# Substitutions in a minibinder against lipid A 3-O-deacylase

The target is lipid A 3-O-deacylase from Parvularculaceae.

Target sequence: MKKLTLSLAGAAAAIALGGTASAGELRLGMAMHDFEVNMDDRRESGVNFQPQYVWNSPDFLRILASPRPYVIASINSDQETNFVGGGVLWKKNFWDTAYFWEIDTGIVYQDGRTDLPPPDQPVERQRVLDTEITFGSETQFHFVSGLGMAVTEEWDVQLFFEHLSHGQIFGDSDKNEGVENIGIKFGYKFD

Starting binder: DIVIAAVFFFFLYSQIADFESFRRRHGDGDDDDGRRRIERREQKLYIFLGLEVILFLLFLASNR

The predicted pose of the binder on its target:
């Protein structure tokens, strides 16, 4: 396990304190890590367990279309890549139905590999290219697109696609491979 | 809606940029297995970009 363990403990504490301090939404998600069309192409394995807490939108964010702040942690079952961070999200129902689209945007710190081994280690370099994602930066943008539905007034469920990328902002353009995760998450609204 | 569209467009851009980085890094071998991996990852990119564009268009239609 990389150095993210203390950060995960801090993120869990922040999520718990945020939940007890204000009305919002607690979410628990489970995602296939490093989703690929052909499963043999996956470089990293496991399932990500993802607690997420979402606040109601504060009034000063009305100019940004009232996004809801969130914090999230992701813990990989095979200890491949974990991350923790936060951002804002927009959740919009389609017309007057219970179905909604959500888009999340934020910044996370991840504990995966950031660089390839040097060129004078060609065997190890090839092993890393085959079996690890090289993110190019510990800091990544966090993006989610979710399609879901309200099951009750308090519960919802969504299928989501999650992408981490340094966006060519936190690192070099040739060192960012990113990760794509697909999963399901359940949310419970506190009132 | 301009803010949501800007975030969505940057989300799409990041996926495209990451695929290009993957292709540059994994295309140097230029063997059949490497080329097919790149093609499969490109297919994944187009499928997800297409689905995300459809969802964005539905969002716009829902906001009329």
């Amino acid at each position: 396990m990389k150095k993210l363990t203390l950060s995960l403990a801090g993120a869990a504490a922040a999520i718990a304190l945020g939940g007890t301090a204000s009305a919002g939404e607690l979410r628990l998600g489970m995602a296939m890590h490093d989703f690929e069309v052909n499963m043999d192409d996956r470089r990293e394995s496991g399932v990500n367990f993802q607690p997420q807490y979402v606040w109601n939108s504060p009034d000063f964010l009305r100019i940004l279309a009232s996004p809801r702040p969130y914090v999230i942690a992701s813990i990989n079952s095979d200890q491949e890549t974990n991350f923790v961070g936060g951002g804002v999200l927009w959740k919009k129902n389609f017309w007057d139905t219970a179905y909604f689209w959500e888009i999340d945007t934020g910044i996370v710190y991840q504990d995966g590999r950031t660089d390839l081994p040097p060129p004078d280690q060609p065997v190890e370099r090839q092993r890393v290219l085959d079996t690890e994602i090289t993110f190019g930066s510990e800091t990544q943008f966090h993006f989610v697109s979710g399609l879901g539905m309200a099951v009750t007034e308090e519960w919802d469920v969504q299928l989501f696609f999650e992408h981490l990328s340094h966006g060519q902002i936190f690192g070099d353009s040739d060192k960012n491979e990113g990760v794509e995760n697909i999963g399901i998450k359940f949310g419970y609204k506190f009132d | 809606d301009i803010v949501i569209a800007a975030v969505f467009f940057f989300f799409l851009y990041s996926q495209i940029a990451d695929f290009e980085s993957f292709r540059r890094r994994h295309g140097d071998g230029d063997d059949d297995d490497g080329r097919r991996r790149i093609e499969r990852r490109e297919q994944k990119l187009y499928i997800f970009l297409g689905l995300e564009v459809i969802l964005f268009l539905l969002f716009l239609a829902s906001n009329r």

All structures and outcomes here are computed predictions, not measurements.

## Candidate 1: D28E and F48M

In the starting binder, loop residue Asp28 has no stable target contact, while Phe48 in helix 2 rests against target Phe35, Phe161 and Ile182. Is binding weaker or stronger with D28E and F48M?

Prediction: Stronger. Glu28 grazes target Arg125, and Met48 keeps only the Phe161 contact, so the contacts do not readily explain the gain. Both substitutions enter the running best.

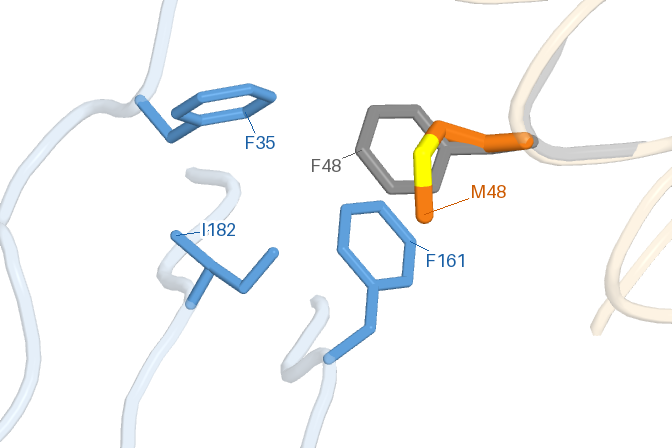
F48M beside target Phe35, Phe161 and Ile182, with the old side chain gray, the new one orange and target residues blue. The close-ups each come from a single predicted structure, whose polar contacts are dashed; the text goes by what most predictions agree on, which may be fewer bonds.

## Candidate 2: D31R, D33R and F59Y

The binder's Asp31 (loop) and Asp33 (helix 2) lack lasting target contacts; Phe59 (helix 2) touches target Lys92 and Trp101. Would D31R, D33R and F59Y make the complex more or less stable?

Prediction: About equally stable. Arg33 gains a salt bridge to target Asp130, but binder Arg24 loses one to Asp174, perhaps offsetting it. Arg31 stays unengaged and Tyr59 keeps the same neighbours. The running best stands.

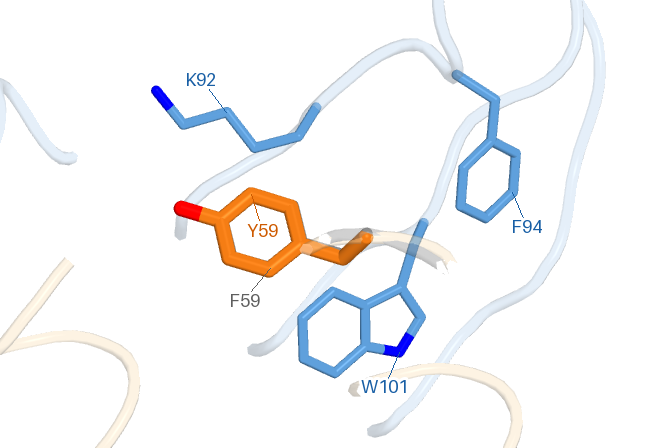
F59Y with target Lys92, Phe94 and Trp101.

## Candidate 3: K44N

Binder Lys44, in helix 2, forms salt bridges with target Glu36 and Glu180, hydrogen-bonds to the Phe35 backbone and lies along Phe35 to Val37. Does K44N favour binding or disfavour it?

Prediction: Disfavours it. Asn44 hydrogen-bonds to target Glu36 and touches Val37, but this short, neutral side chain probably cannot make up for the lost salt bridges and Phe35 contacts. Lys44 stays.

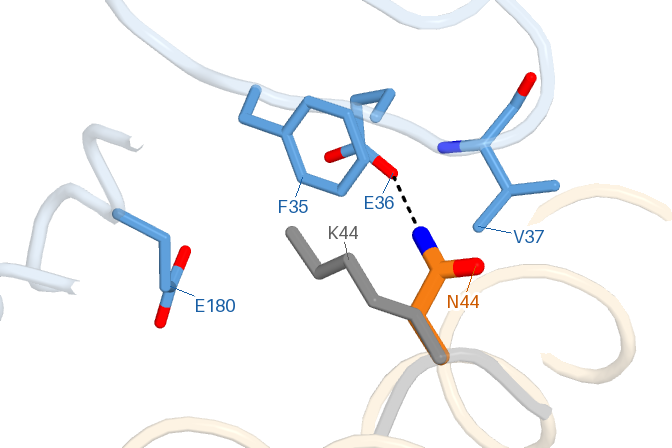
K44N with target Phe35, Glu36, Val37 and Glu180.

## Candidate 4: D31R and R37L

Binder Asp31 has no regular target partner, whereas Arg37 in helix 2 pairs with target Asp41 and Asp130. Do D31R and R37L reduce the modelled affinity?

Prediction: No, they leave it about as is. Arg31 finds no partner, and Leu37 simply leans on target Asp41, suggesting that the Arg37 salt bridges are dispensable. Neither substitution is kept.

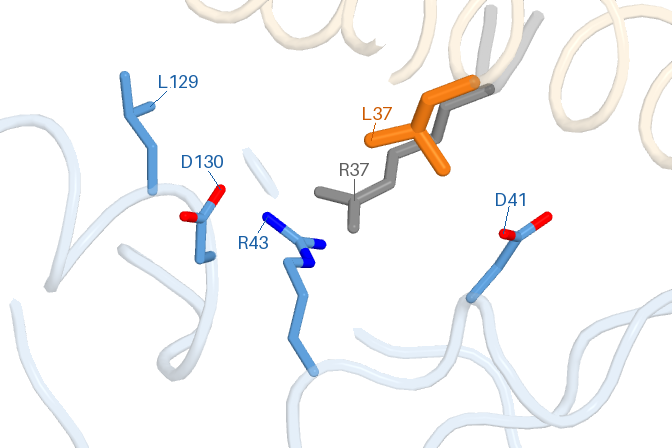
R37L with target Asp41, Arg43, Leu129 and Asp130.

## Candidate 5: F11L, A17V and K44P

In binder helix 1, Phe11 nestles among target Phe143, Val144, Ser145, Phe161 and His163, and Ala17 brushes Gln168. Binder Lys44 bridges target Glu36 and Glu180. Would F11L, A17V and K44P make the binder better?

Prediction: Probably not; it looks far worse. Val17 meets target Gln168, but Leu11 reaches only Phe143 and His163, and Pro44 only Val37. Reduced aromatic packing, lost salt bridges and a helix-disrupting proline could each contribute. All are discarded.

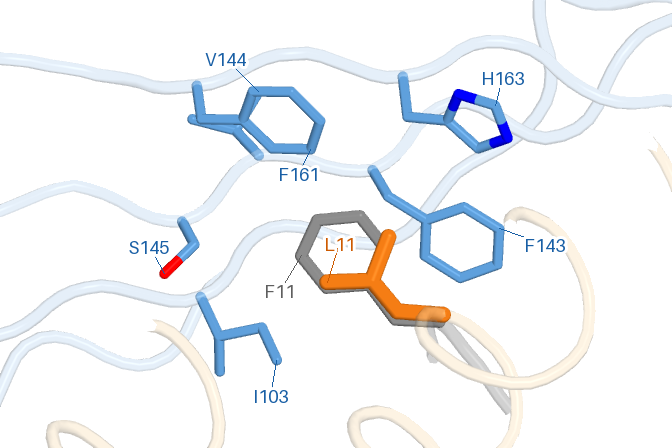
F11L with target Phe143, Val144, Ser145, Phe161 and His163.

## Candidate 6: F10Y, D18S and R25N

Along binder helix 1, Phe10 touches target Phe141 and Phe143, Asp18 hydrogen-bonds to target His163, Ser165 and Asn176, and Arg25 lies against target Leu116 and the similarly charged Lys175. How do F10Y, D18S and R25N rate for binding?

Prediction: Beneficial, most likely. Tyr10, Ser18 and Asn25 hydrogen-bond to the target backbone at Gly167, Asn176 and Asp174 respectively, and Asn25 also bonds to target Glu177. Neutral side chains may ease repulsion near target Lys175 and Glu177, though this candidate cannot apportion credit. All three join the running best.

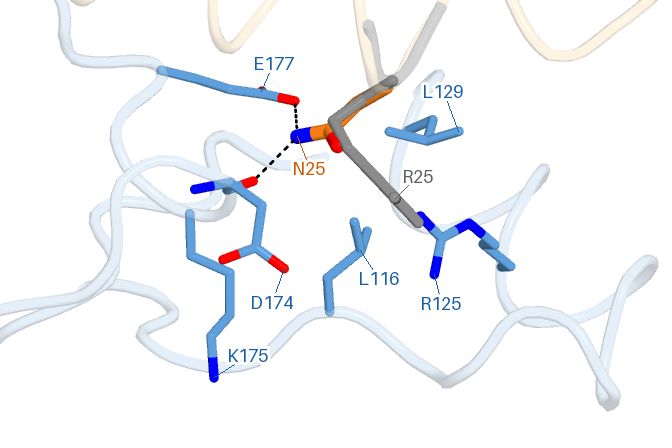
R25N with target Leu116, Asp174, Lys175 and Glu177.

## Candidate 7: Y10F

Binder Tyr10 sits against target Phe141 and Phe143 and hydrogen-bonds to the Gly167 backbone. Is binding weaker or stronger with Y10F?

Prediction: Stronger. Phe10 gives up the hydrogen bond, keeps both aromatic neighbours and adds target Ile169. This greasy patch apparently prefers a ring without a hydroxyl, which suggests that the previous gain comes from D18S, R25N or both. Phe10 returns to the running best.

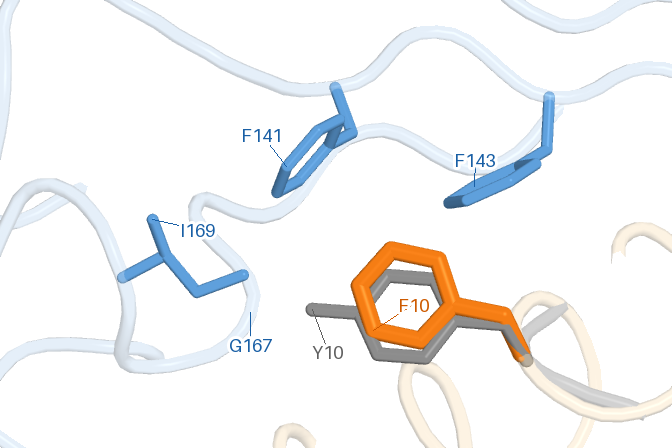
Y10F with target Phe141, Phe143, Gly167 and Ile169.

## Candidate 8: N25L, R40N and F59Y

Binder Asn25 hydrogen-bonds to target Asp174 and Glu177, Arg40 in helix 2 pairs with target Asp41, and Phe59 touches target Lys92 and Trp101. Would N25L, R40N and F59Y make the complex more or less stable?

Prediction: About equally stable. Leu25 settles against target Leu129 and Glu177, Asn40 hydrogen-bonds to target Asp41, and Tyr59 retains the old contacts. New packing may compensate for lost polar interactions. None is carried forward.

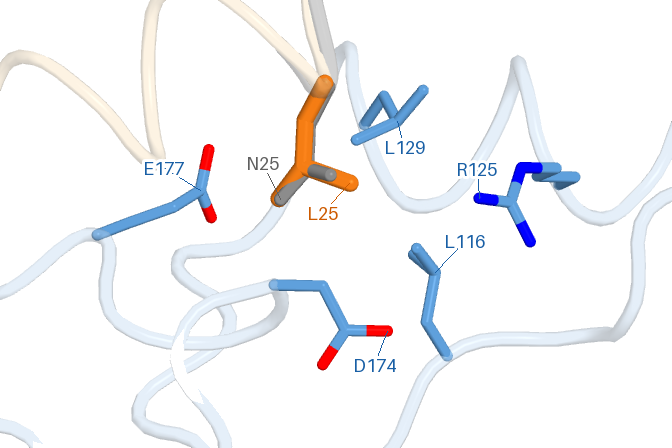
N25L with target Leu116, Leu129, Asp174 and Glu177.

## Candidate 9: Q15E, N25D and F59L

Binder Gln15, in helix 1, touches target His163; Asn25 bonds to target Asp174 and Glu177; Phe59 meets target Lys92 and Trp101. Do Q15E, N25D and F59L favour binding or disfavour it?

Prediction: They disfavour it. Glu15 still touches target His163, and Leu59 adds target Phe94. Asp25 pairs with target Lys175 but approaches the negative Glu177, while binder Ser21 loses hydrogen bonds to that loop. Repulsion there is one possible cause. The running best is unchanged.

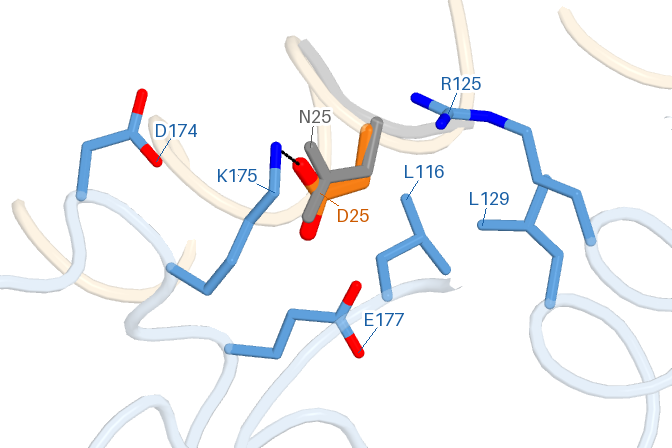
N25D with target Leu116, Asp174, Lys175 and Glu177.

## Candidate 10: V7R, F22D and L55I

In binder helix 1, Val7 fits against target Trp90, Ile103 and Thr105, and Phe22 skims target Arg43 and Glu177. In helix 2, Leu55 contacts target Trp101 and Leu147. Do V7R, F22D and L55I reduce the modelled affinity?

Prediction: Yes, sharply. Arg7 gains hydrogen bonds but loses target Trp90, and binder Phe8 loses target Trp101 and Ile103. Asp22 pairs with target Arg43 yet sits near Glu177; Ile55 keeps the same partners. Charge in a hydrophobic patch is a plausible cause, although V7R is not tested alone. All are dropped.

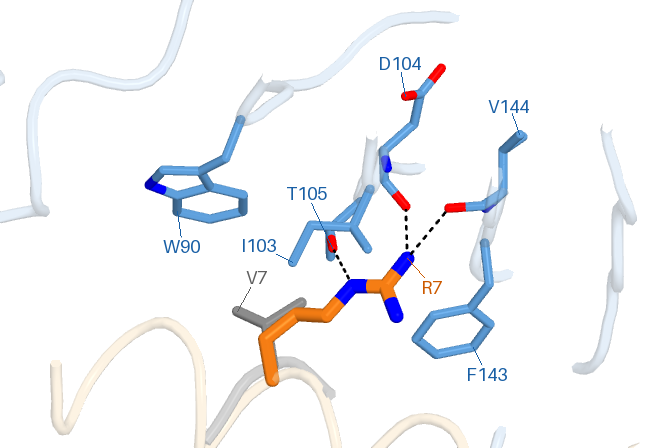
V7R with target Trp90, Ile103, Asp104, Thr105 and Val144.

## Candidate 11: R40E and K44F

Binder Arg40 forms a salt bridge with target Asp41, as Lys44 does with target Glu36 and Glu180. Would R40E and K44F make the binder better?

Prediction: Probably not; it looks unchanged. Glu40 faces the like charge of target Asp41, which now pairs with binder Arg36. Phe44 lies against target Phe35 and Phe161, so aromatic packing may replace the lysine's salt bridges. Neither substitution is adopted.

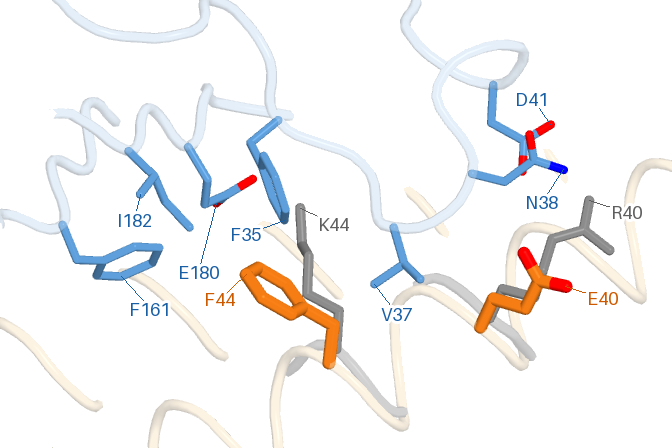
K44F and R40E with target Phe35, Asp41, Phe161 and Glu180.

## Candidate 12: D33R

Binder Asp33, early in helix 2, makes no persistent target contact. How does D33R alone rate for binding?

Prediction: Neutral, most likely. Arg33 forms a salt bridge with target Asp130, which may add little because binder Arg37 already pairs there. Asp33 stays.

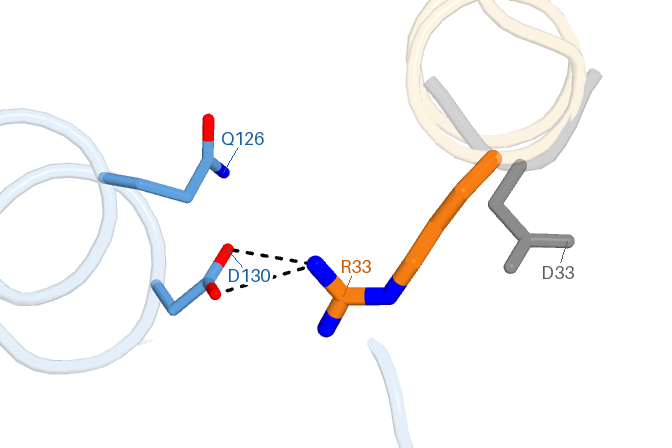
D33R with target Gln126 and Asp130.

## Candidate 13: E52V

Binder Glu52, in helix 2, rests against target Phe161. Is binding weaker or stronger with E52V?

Prediction: Much weaker. Val52 has no stable target contact, and binder Phe56 loses target Trp101. Short, branched valine may lack the reach or suit the helix less well, though the contacts only partly explain so large a drop. Glu52 stays.

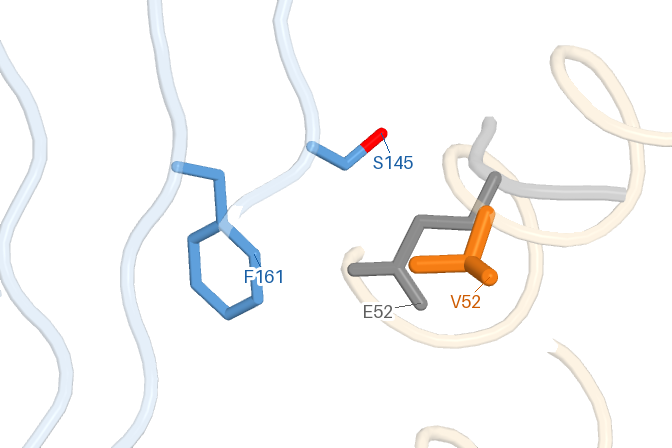
E52V with target Ser145 and Phe161.

## Candidate 14: M48F

Binder Met48 touches target Phe161. Would M48F, restoring the starting residue, make the complex more or less stable?

Prediction: Less stable. Phe48 regains target Phe35 and Ile182, so broader contact does not guarantee improvement. Flexible methionine may fit more comfortably than a rigid ring, and it remains in the running best.

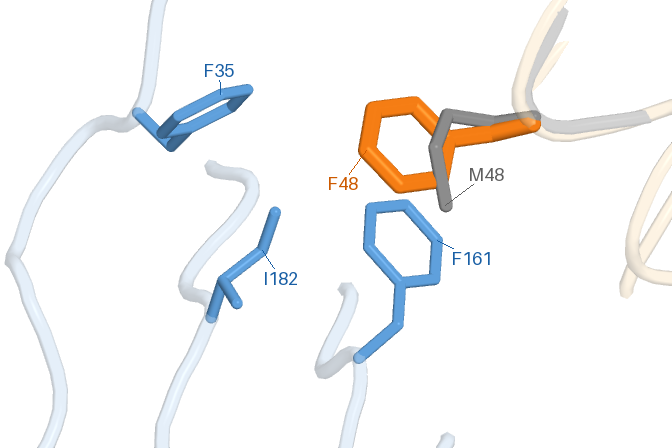
M48F with target Phe35, Phe161 and Ile182.

## Candidate 15: I4L, E28L and R37K

Binder Ile4, in helix 1, touches target Trp90. Glu28 now pairs with target Arg125, and Arg37 with target Asp41 and Asp130. Do I4L, E28L and R37K favour binding or disfavour it?

Prediction: Neither, it seems. Leu4 adds target Ile103, Leu28 only grazes target Arg125, and Lys37 keeps a salt bridge to target Asp130 alone. Extra packing may balance the lost charge pairs. None is kept.

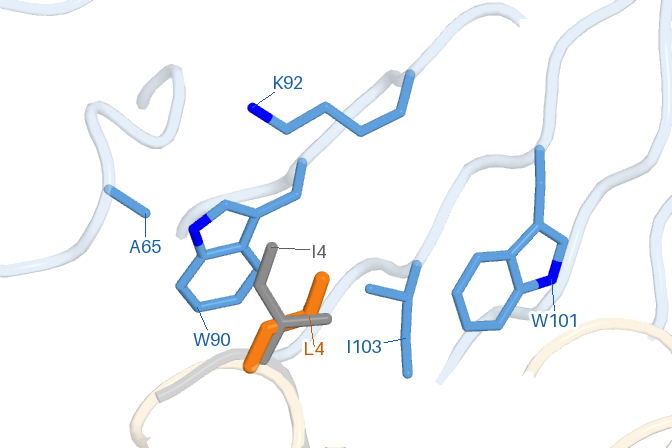
I4L with target Ala65, Trp90, Trp101 and Ile103.

## The overall best design

Candidate 7, carrying D18S, R25N, D28E and F48M, is predicted to bind far better than the starting binder, with a confidently modelled interface.

Final sequence: DIVIAAVFFFFLYSQIASFESFRRNHGEGDDDDGRRRIERREQKLYIMLGLEVILFLLFLASNR

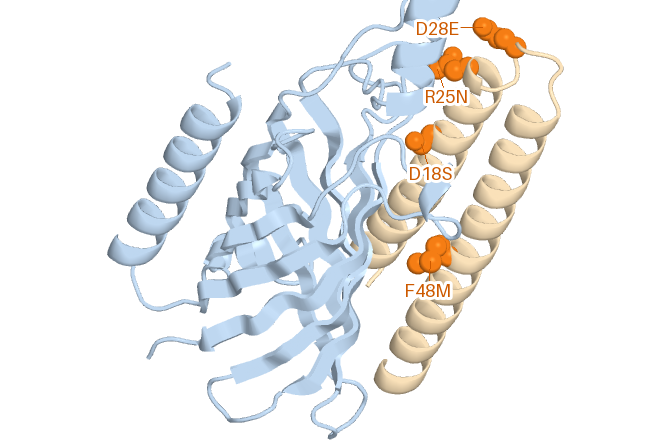
The final complex, with the target pale blue, the binder pale orange and side chains that differ from the start as orange spheres.

## What this target wants

The predictions favour hydrophobic binder residues against the target's strands: Val7, Phe8, Phe10 and Phe11 in helix 1, and Leu55, Phe56 and Phe59 in helix 2. Single substitutions give the clearest preferences: phenylalanine over tyrosine at binder position 10, methionine over phenylalanine at 48, and glutamate over valine at 52.

Beside the target's Asp174 to Glu177 loop, they favour neutral, polar Ser18 and Asn25, tested together. Binder position 44 seems to need either lysine's salt bridges or compensating aromatic packing, while charge pairs at 28, 33, 37 and 40 appear to matter little.

The predictions argue against asparagine at 44 and especially valine at 52. Less certainly, because these come with other substitutions, they discourage arginine at 7, leucine at 11, proline at 44 and acidic side chains near target Glu177.